The target is the transcriptional repressor NrdR from Desulfatibacillum aliphaticivorans.

Target sequence: MKCPYCGETEDKVIDSRQGKEADVIRRRRECLSCSRRFTTYEKVEDMPLVIIKKDGRREVFNGEKVRAGMLRACEKRNISVHVIDEFIEQLERDLRETGEKEVPSHQVGEAIMNKLHELDDVAYVRFASVYREFKHVNDFISELKYLLKQQQKGGK

Starting minibinder sequence: DPAERLRRFLEPLREIFRLLALIFFRGGGGDPERRRREERRFEEFMRRMAERLRRADGEDAQQEAFREAIHFLFRNLFEALQ

Predicted starting complex, target first:
């Protein structure tokens, strides 16, 4: 590390301690040139997750925006808010696990639709009607026919 | 023909209503009198939408009208599924 006193870069670590939650390492260092001691902190780099919209715009992943959209789709449905919150936390973890800094927005939307389809058909259709931005009514009709066929197979 | 173009936009919305009714009223919520009330409310909404589009039709106006139709269906028809 560059010494804050003399500017030379060679030092030795003379002590290391973890923070209470092991998310920060505090190191005491001694400059090999001037013998002065200084403290450094190591932590995991905070990397924002970026969503690439269909039009090429970029925005940072916002769990509250996702939550608001899912809650709107679930209005007056018997769906626990805790299930939604757990899903959003898991979704963010899964997206970060890919190691990609940038994720296409369609990937986020498909994950949400798959979860809503698992939870409630009405919530699924409400979300899909807004999220998919059906430009043609026939695309929405096709989605509804698919959902109806799945209900018949599942005995719903 | 503007009238034909408007009709081609509006007719699929009736198909959407029919499909949603099959998905959500099927099996036990199928009171025929309630179904007729929902149909009447939907047709009234469609009439008002058609009148608005006659004054200012276009691709953007139709896309907005489609979104409004979907919100109407969920707010007014499927809230009765509670």
């Amino acid at each position: 590390m560059k010494c804050p006193y003399c500017g030379e870069t060679e030092d030795k670590v003379i002590d290391s301690r973890q923070g209470k939650e092991a998310d920060v390492i505090r190191r005491r260092r001694e400059c090999l040139s001037c013998s002065r001691r200084f403290t450094t902190y190591e932590k995991v780099e905070d990397m924002p997750l970026v969503i690439i919209k269909k039009d090429g715009r970029r925005e940072v992943f916002n769990g509250e925006k996702v939550r608001a959209g899912m809650l709107r789709a679930c209005e007056k449905r018997n769906i626990s808010v805790h299930v939604i919150d757990e899903f959003i936390e898991q979704l963010e973890r899964d997206l970060r696990e890919t190691g990609e800094k940038e994720v296409p927005s369609h990937q986020v939307g498909e994950a949400i639709m798959n979860k809503l389809h698992e939870l409630d058909d009405v919530a699924y259709v409400r979300f899909a009607s807004v999220y998919r931005e059906f430009k043609h009514v026939n695309d929405f009709i096709s989605e509804l026919k698919y959902l109806l066929k799945q209900q018949q197979k599942g005995g719903k | 023909d503007p009238a034909e173009r408007l009709r081609r936009f509006l007719e699929p919305l009736r198909e959407i209503f029919r499909l949603l009714a099959l998905i959500f009223f099927r099996g036990g919520g199928g009171d025929p009198e309630r179904r007729r009330r929902e149909e009447r409310r939907f047709e009234e909404f469609m009439r008002r939408m058609a009148e608005r589009l006659r004054r200012a039709d276009g691709e953007d106006a139709q896309q907005e009208a489609f979104r409004e139709a979907i919100h109407f269906l969920f707010r007014n028809l499927f809230e009765a599924l509670q």

All structures and changes in binding described here come from computation, not from measurement.

What does p.Glu15Gln, in the binder's first helix, do to binding? It is predicted to be tolerated, with no real change, and the starting design remains the parent. Glutamate and glutamine both rest against target Ile141, which suggests that this contact depends on their similar shape more than on charge.

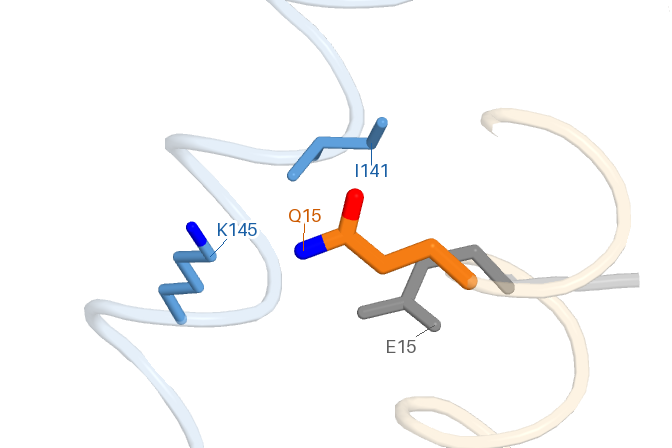
Close-up of p.Glu15Gln with target Ile141 and Lys145, showing the old side chain in gray, the new one in orange and target residues in blue. Here and below, any dashes link polar atoms that lie close in one sampled model; the discussion ignores those that don't recur across predictions.

How does a variant with p.Leu20Ala/p.Phe74Met, in the first and third helices, compare? The pair is expected to reduce affinity and is dropped. In the parent, Leu20 meets target Leu144, while Phe74 lies across target Val125, Arg126 and Ser129. The variant cannot be placed reliably on the target. Losing hydrophobic bulk may be responsible, but the two effects cannot be separated.

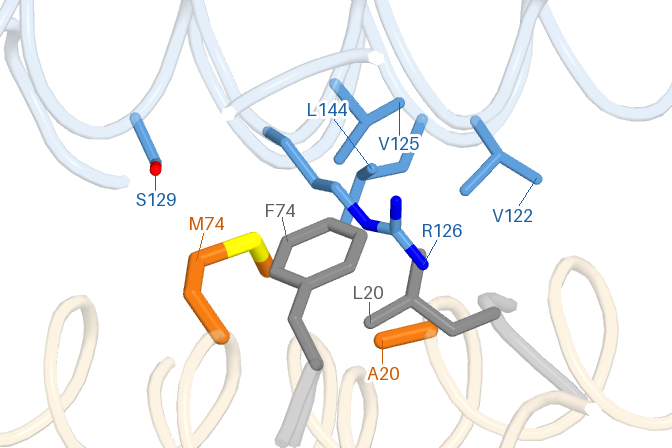
The p.Leu20Ala/p.Phe74Met substitutions with target Val122, Val125, Arg126, Ser129 and Leu144.

What follows from p.Arg5Ala, near the start of the first helix? The result is a predicted gain, and this variant becomes the parent. Neither side chain makes lasting contact with the target, so the contacts offer no explanation. Alanine favors helices and might steady the binder itself.

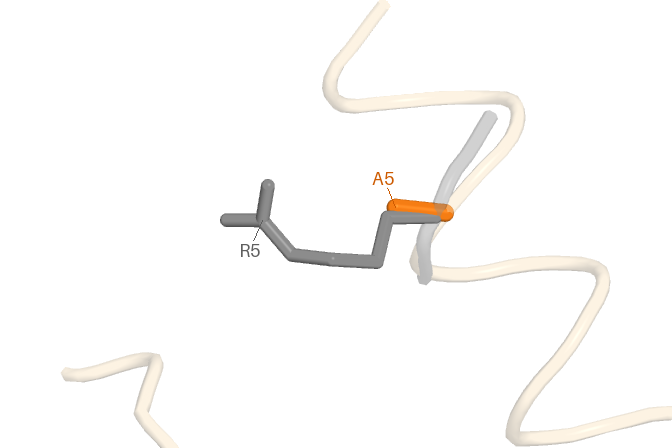
The p.Arg5Ala site, with the old binder laid onto the new pose and no target residue near enough to draw.

What happens with p.Leu20Phe/p.Phe24Ile, a turn apart in the first helix? A large loss is predicted, so the parent stays. Its Leu20 touches target Leu144, and its Phe24 touches target Asp121, Val122 and Val125. The variant has no dependable bound structure. Both new residues are hydrophobic, so shape may be the difficulty, at either position or both.

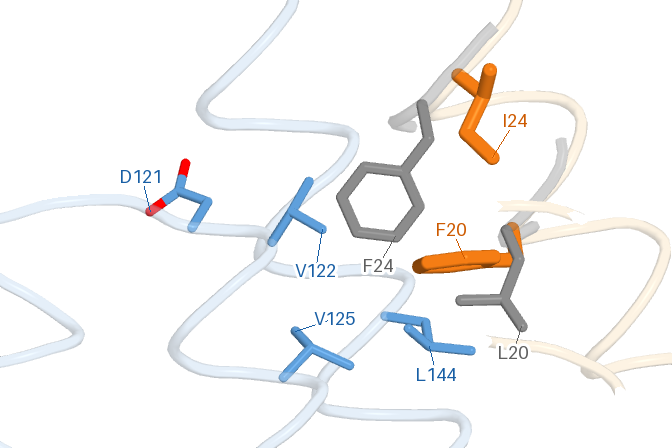
The p.Leu20Phe/p.Phe24Ile substitutions with target Asp121, Val122, Val125 and Leu144.

How does the third helix respond to p.Gln63Glu? This substitution is expected to hurt binding and is not kept. Gln63 has no consistent target contact in the parent, and the variant's placement is uncertain. In the starting design, however, Gln63 hydrogen-bonds to the backbone of target Phe134. Glutamate lacks the amide's hydrogen-bond donor, which could matter near that loop.

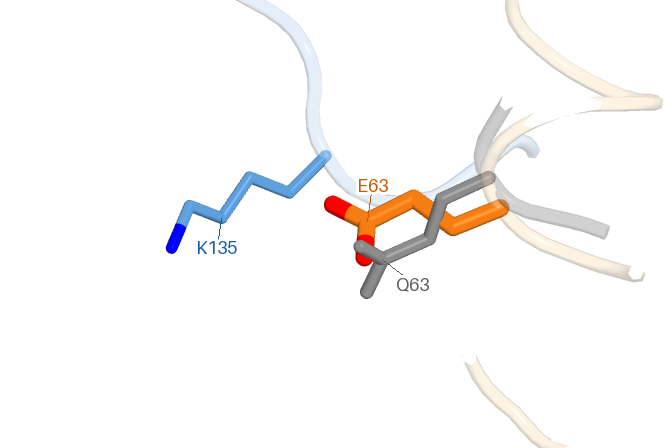
The p.Gln63Glu substitution with target Lys135.

What is the effect of p.Glu15Gln/p.Leu81Tyr, in the first helix and at the end of the third? The combination is predicted to be damaging and is set aside. The parent's Glu15 meets target Ile141 and its Leu81 meets target Val122, but no trustworthy pose emerges for the variant. Since Gln15 alone made little difference earlier, the bulkier tyrosine is the likelier cause.

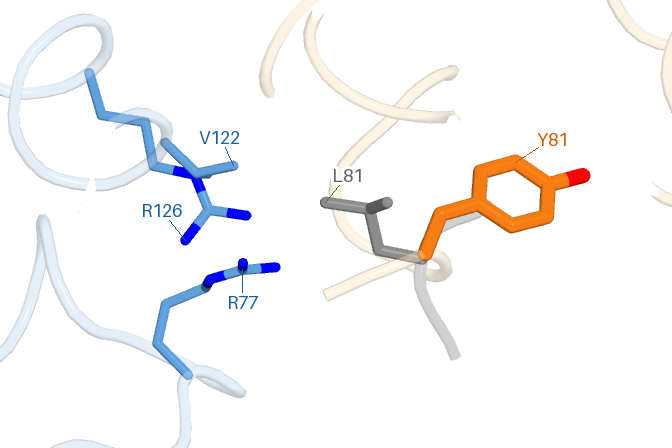
The p.Leu81Tyr substitution with target Arg77, Val122 and Arg126, the variant laid onto the earlier design's pose.

How does p.Pro12Glu/p.Ile16Leu, in the first helix, fare? It brings a large predicted gain and becomes the parent. Pro12 touches only target Val137, whereas Glu12 also reaches Ile141. Leu16 keeps isoleucine's contacts with target Phe140 and Ile141 and exchanges Leu144 for Val137. Binder Phe9 now meets Val137 too, while binder Phe24 loses its packing on target Asp121, Val122 and Val125. Both new residues suit a helix better than the old ones and may seat it better, though this variant cannot divide the credit.

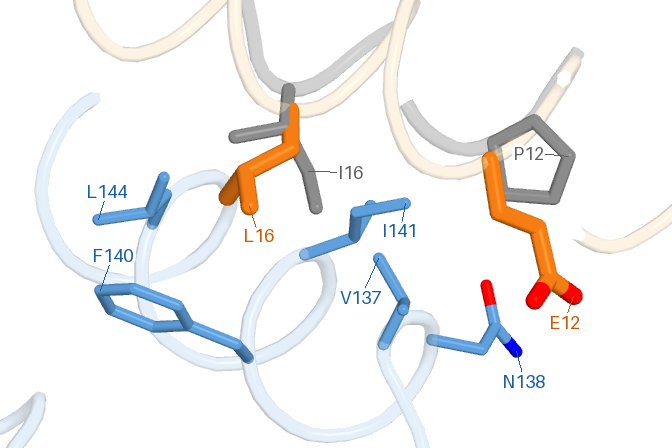
The p.Pro12Glu/p.Ile16Leu substitutions with target Val137, Asn138, Phe140, Ile141 and Leu144.

What does p.Phe74Glu do in the third helix? It is expected to reduce affinity, and phenylalanine stays. The ring lies against target Val125 and Arg126, while glutamate only grazes target Ser129 and Val130. Binder Phe24 regains target Val122, but a small charged group seems a poor replacement for a broad nonpolar face, even near an arginine.

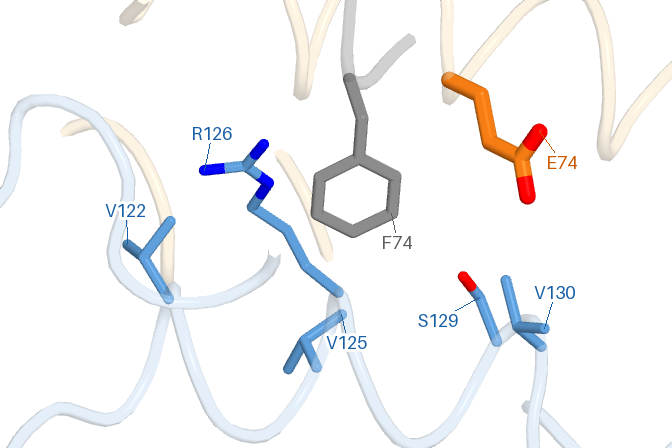
The p.Phe74Glu substitution with target Val122, Val125, Arg126, Ser129 and Val130.

What comes of p.Gln82Ile, at the binder's last residue? Predicted binding is essentially unchanged, as is the parent. Either side chain leans on Lys76 in a target loop, so this tip appears to accept polar or nonpolar groups. Added contacts from binder Phe24 to target Val122 and binder Phe66 to target Lys135 bring no clear benefit.

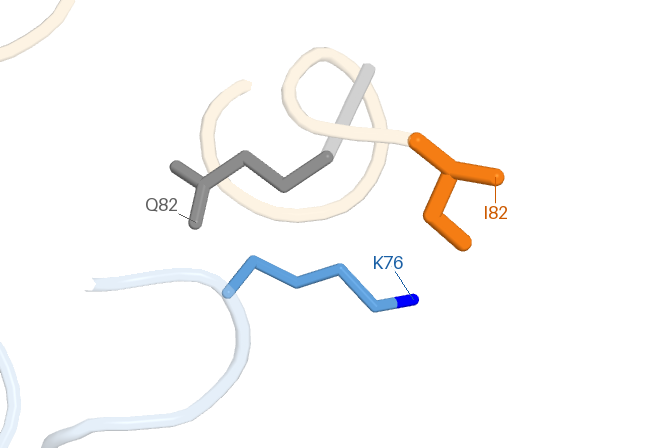
The p.Gln82Ile substitution with target Lys76, the old binder laid onto the new pose.

How does p.Glu12Pro/p.Gln82Leu, in the first helix and at the chain's end, turn out? It is expected to hurt badly and is discarded. Pro12 keeps target Val137 but trades Ile141 for Asn138, while Leu82 still touches target Lys76. Binder Phe9 loses target Val137 and binder Phe66 loses target Phe140, although binder Phe24 picks up target Val122 and Val125. Because isoleucine was tolerated at position 82, suspicion falls on proline, which can distort a helix.

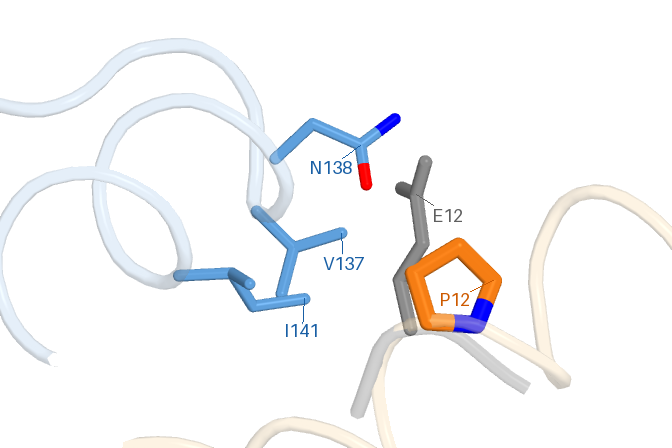
The p.Glu12Pro substitution with target Val137, Asn138 and Ile141.

What about p.Phe9Leu, early in the first helix? A large predicted loss keeps phenylalanine in place. Its ring presses on target Val137, which the shorter leucine hardly reaches. New contacts from binder Ile23, Phe24 and Phe66 do not compensate, suggesting that the ring's reach matters at this end of the interface.

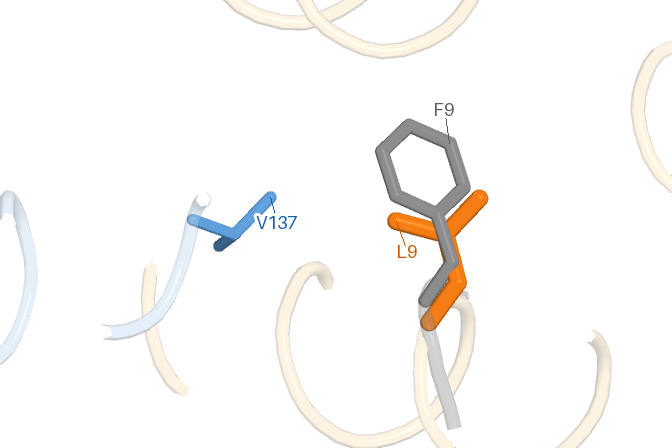
The p.Phe9Leu substitution with target Val137.

How is binding affected by p.Phe24Met, late in the first helix? The substitution is predicted to be neutral and is not carried forward. Phenylalanine only brushes target Arg77 and Val122, whereas flexible methionine settles against Val122. Binder Ile23 also gains target Val125, and binder Phe66 gains target Lys135. An aromatic ring appears unnecessary here.

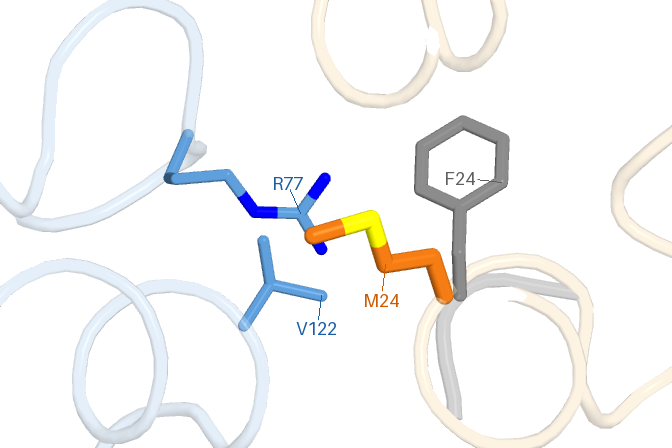
The p.Phe24Met substitution with target Arg77 and Val122.

What results from p.Phe78Asp, in the third helix? It is expected to enhance affinity, making this variant the parent. Phenylalanine has no stable target contact, but aspartate forms a salt bridge with target Arg126. Elsewhere, binder Arg26 pairs with target Asp121, binder Gln63 hydrogen-bonds to the backbone of target Lys135, and binder Phe24 packs against target Val122. Replacing an unengaged ring with a complementary charge plausibly explains the gain.

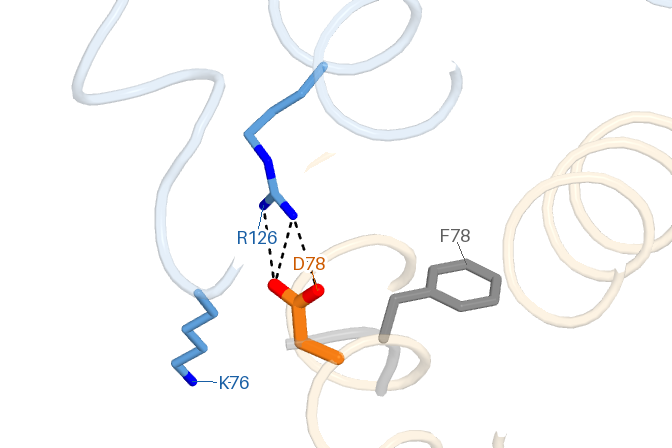
The p.Phe78Asp substitution with target Lys76 and Arg126.

What does p.Leu16Phe do in the middle of the first helix? It is predicted to be severely damaging, so leucine stays. The ring keeps leucine's contacts with target Val137, Phe140 and Ile141 and adds Leu144. Despite other new contacts, binder Glu12 loses target Ile141, binder Arg26 stops packing on target Gln151, and binder Gln63 loses its hydrogen bond. The larger side chain may push the binder out of its favored position.

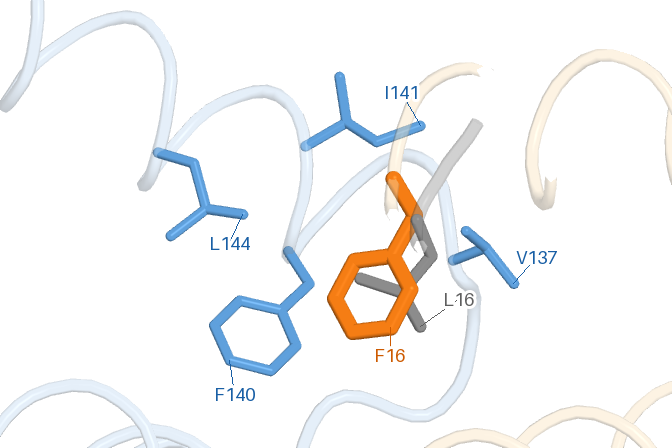
The p.Leu16Phe substitution with target Val137, Phe140, Ile141 and Leu144.

How does p.Glu12Thr/p.Leu81Gln, in the first and third helices, compare? The outcome is a predicted loss, and the parent stands. Threonine touches target Val137 and Ile141 as glutamate does, and Gln81 hydrogen-bonds to target Arg77, which leucine merely skims. Binder Gln63, though, loses its bond to target Lys135. Threonine's weaker helix preference might contribute, but the contacts do not single out either substitution.

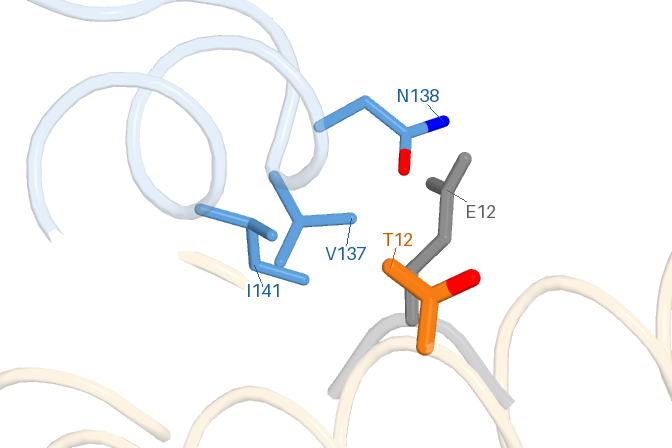
The p.Glu12Thr substitution with target Val137, Asn138 and Ile141.

What happens when the first helix receives p.Glu12Phe/p.Leu20Phe? Affinity is expected to fall sharply, and neither is kept. In the parent, Glu12 meets target Val137 and Ile141, and Leu20 sits against target Val125 and Leu144. The variant has no reliable pose. Both variants with Phe20 fare very poorly, hinting at crowding, but each carries a second substitution.

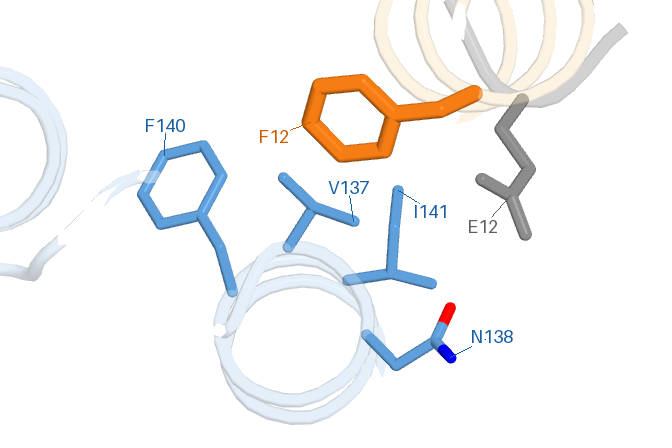
The p.Glu12Phe substitution with target Val137, Asn138, Phe140 and Ile141.

What is the effect of p.Glu15Leu/p.Arg26Ile, also in the first helix? This pair gives a large predicted loss and is dropped. Leu15 preserves the contact with target Ile141. Arg26, however, makes a salt bridge to target Asp121 and a hydrogen bond to target Gln151, whereas isoleucine only brushes Leu148 and Gln151. Binder Gln63 loses its hydrogen bond as well. Removing arginine's polar links is the likelier cause, although it is not tested alone.

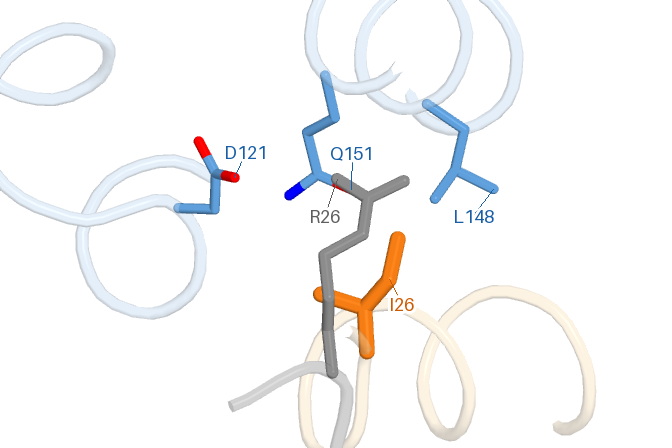
The p.Arg26Ile substitution with target Asp121, Leu148 and Gln151.

How does p.Phe24Tyr fare in the first helix? It is predicted to be tolerated without a gain, so the parent is retained. Tyrosine keeps the contact with target Val122 and adds a hydrogen bond to target Arg126. That bond may do little more than replace bonds to water.

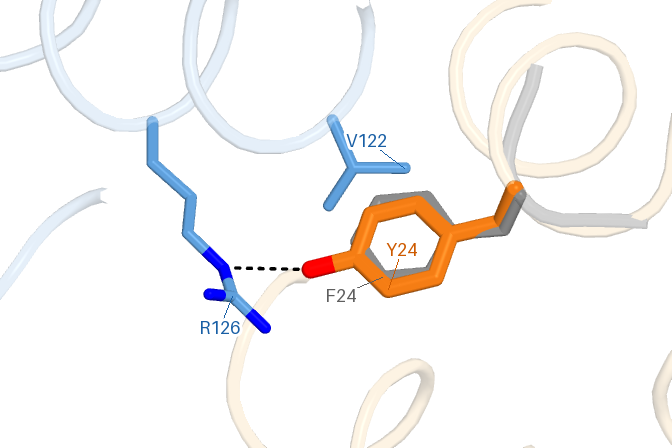
The p.Phe24Tyr substitution with target Val122 and Arg126.

What does p.Leu16Ile, in the same helix, do? It is expected to hurt greatly, and leucine remains. Isoleucine still touches target Val137, Phe140 and Ile141 and adds Leu144, while binder Leu19 and Leu22 gain target Leu148. But binder Leu13 loses target Val137, and binder Ile23 and Arg26 lose target Asp121. Branching near the backbone may shift the helix. This reversal suggests that Leu16 contributed to the earlier paired gain.

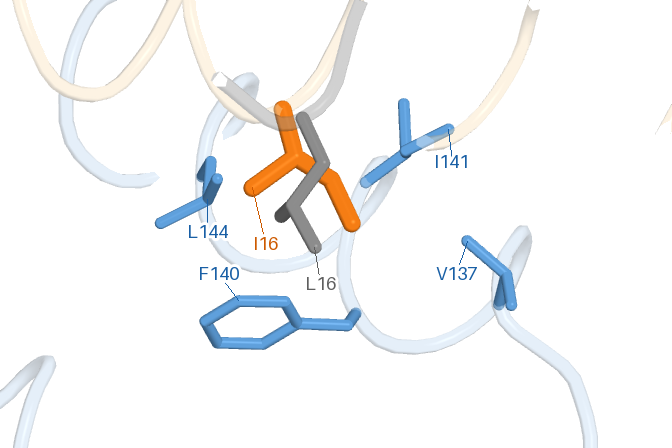
The p.Leu16Ile substitution with target Val137, Phe140, Ile141 and Leu144.

The best design carries p.Arg5Ala/p.Pro12Glu/p.Ile16Leu/p.Phe78Asp. It has a confidently modelled interface and a large predicted gain over the start.

Final sequence: DPAEALRRFLEELRELFRLLALIFFRGGGGDPERRRREERRFEEFMRRMAERLRRADGEDAQQEAFREAIHFLFRNLDEALQ

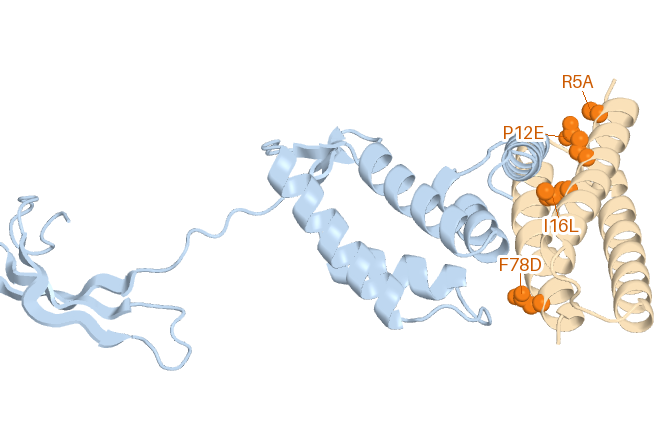
The whole final complex, with the target pale blue, the binder pale orange and side chains that differ from the start as orange spheres.

The predictions favor a binder whose first helix fits closely along target Val137, Phe140, Ile141 and Leu144. Binder position 9 prefers phenylalanine to leucine, and position 16 prefers leucine to phenylalanine or isoleucine. Glutamate does best at position 12, and alanine helps at position 5 without a steady contact. Binder Leu19, Leu20 and Ile23 extend the nonpolar surface, while Phe66 covers the target from Phe134 to Val137, along with Phe140, and Phe74 covers target Val125 and Arg126.

Around this core, the predictions favor complementary polar groups: binder Asp78 for target Arg126, binder Arg26 for target Asp121 and Gln151, and binder Gln63 for the target's loop backbone. Binder positions 15, 24 and 82 accept some variation. They disfavor glutamate at 63 or 74 and, on evidence from paired substitutions only, proline at 12, phenylalanine at 20, isoleucine at 26 and tyrosine at 81.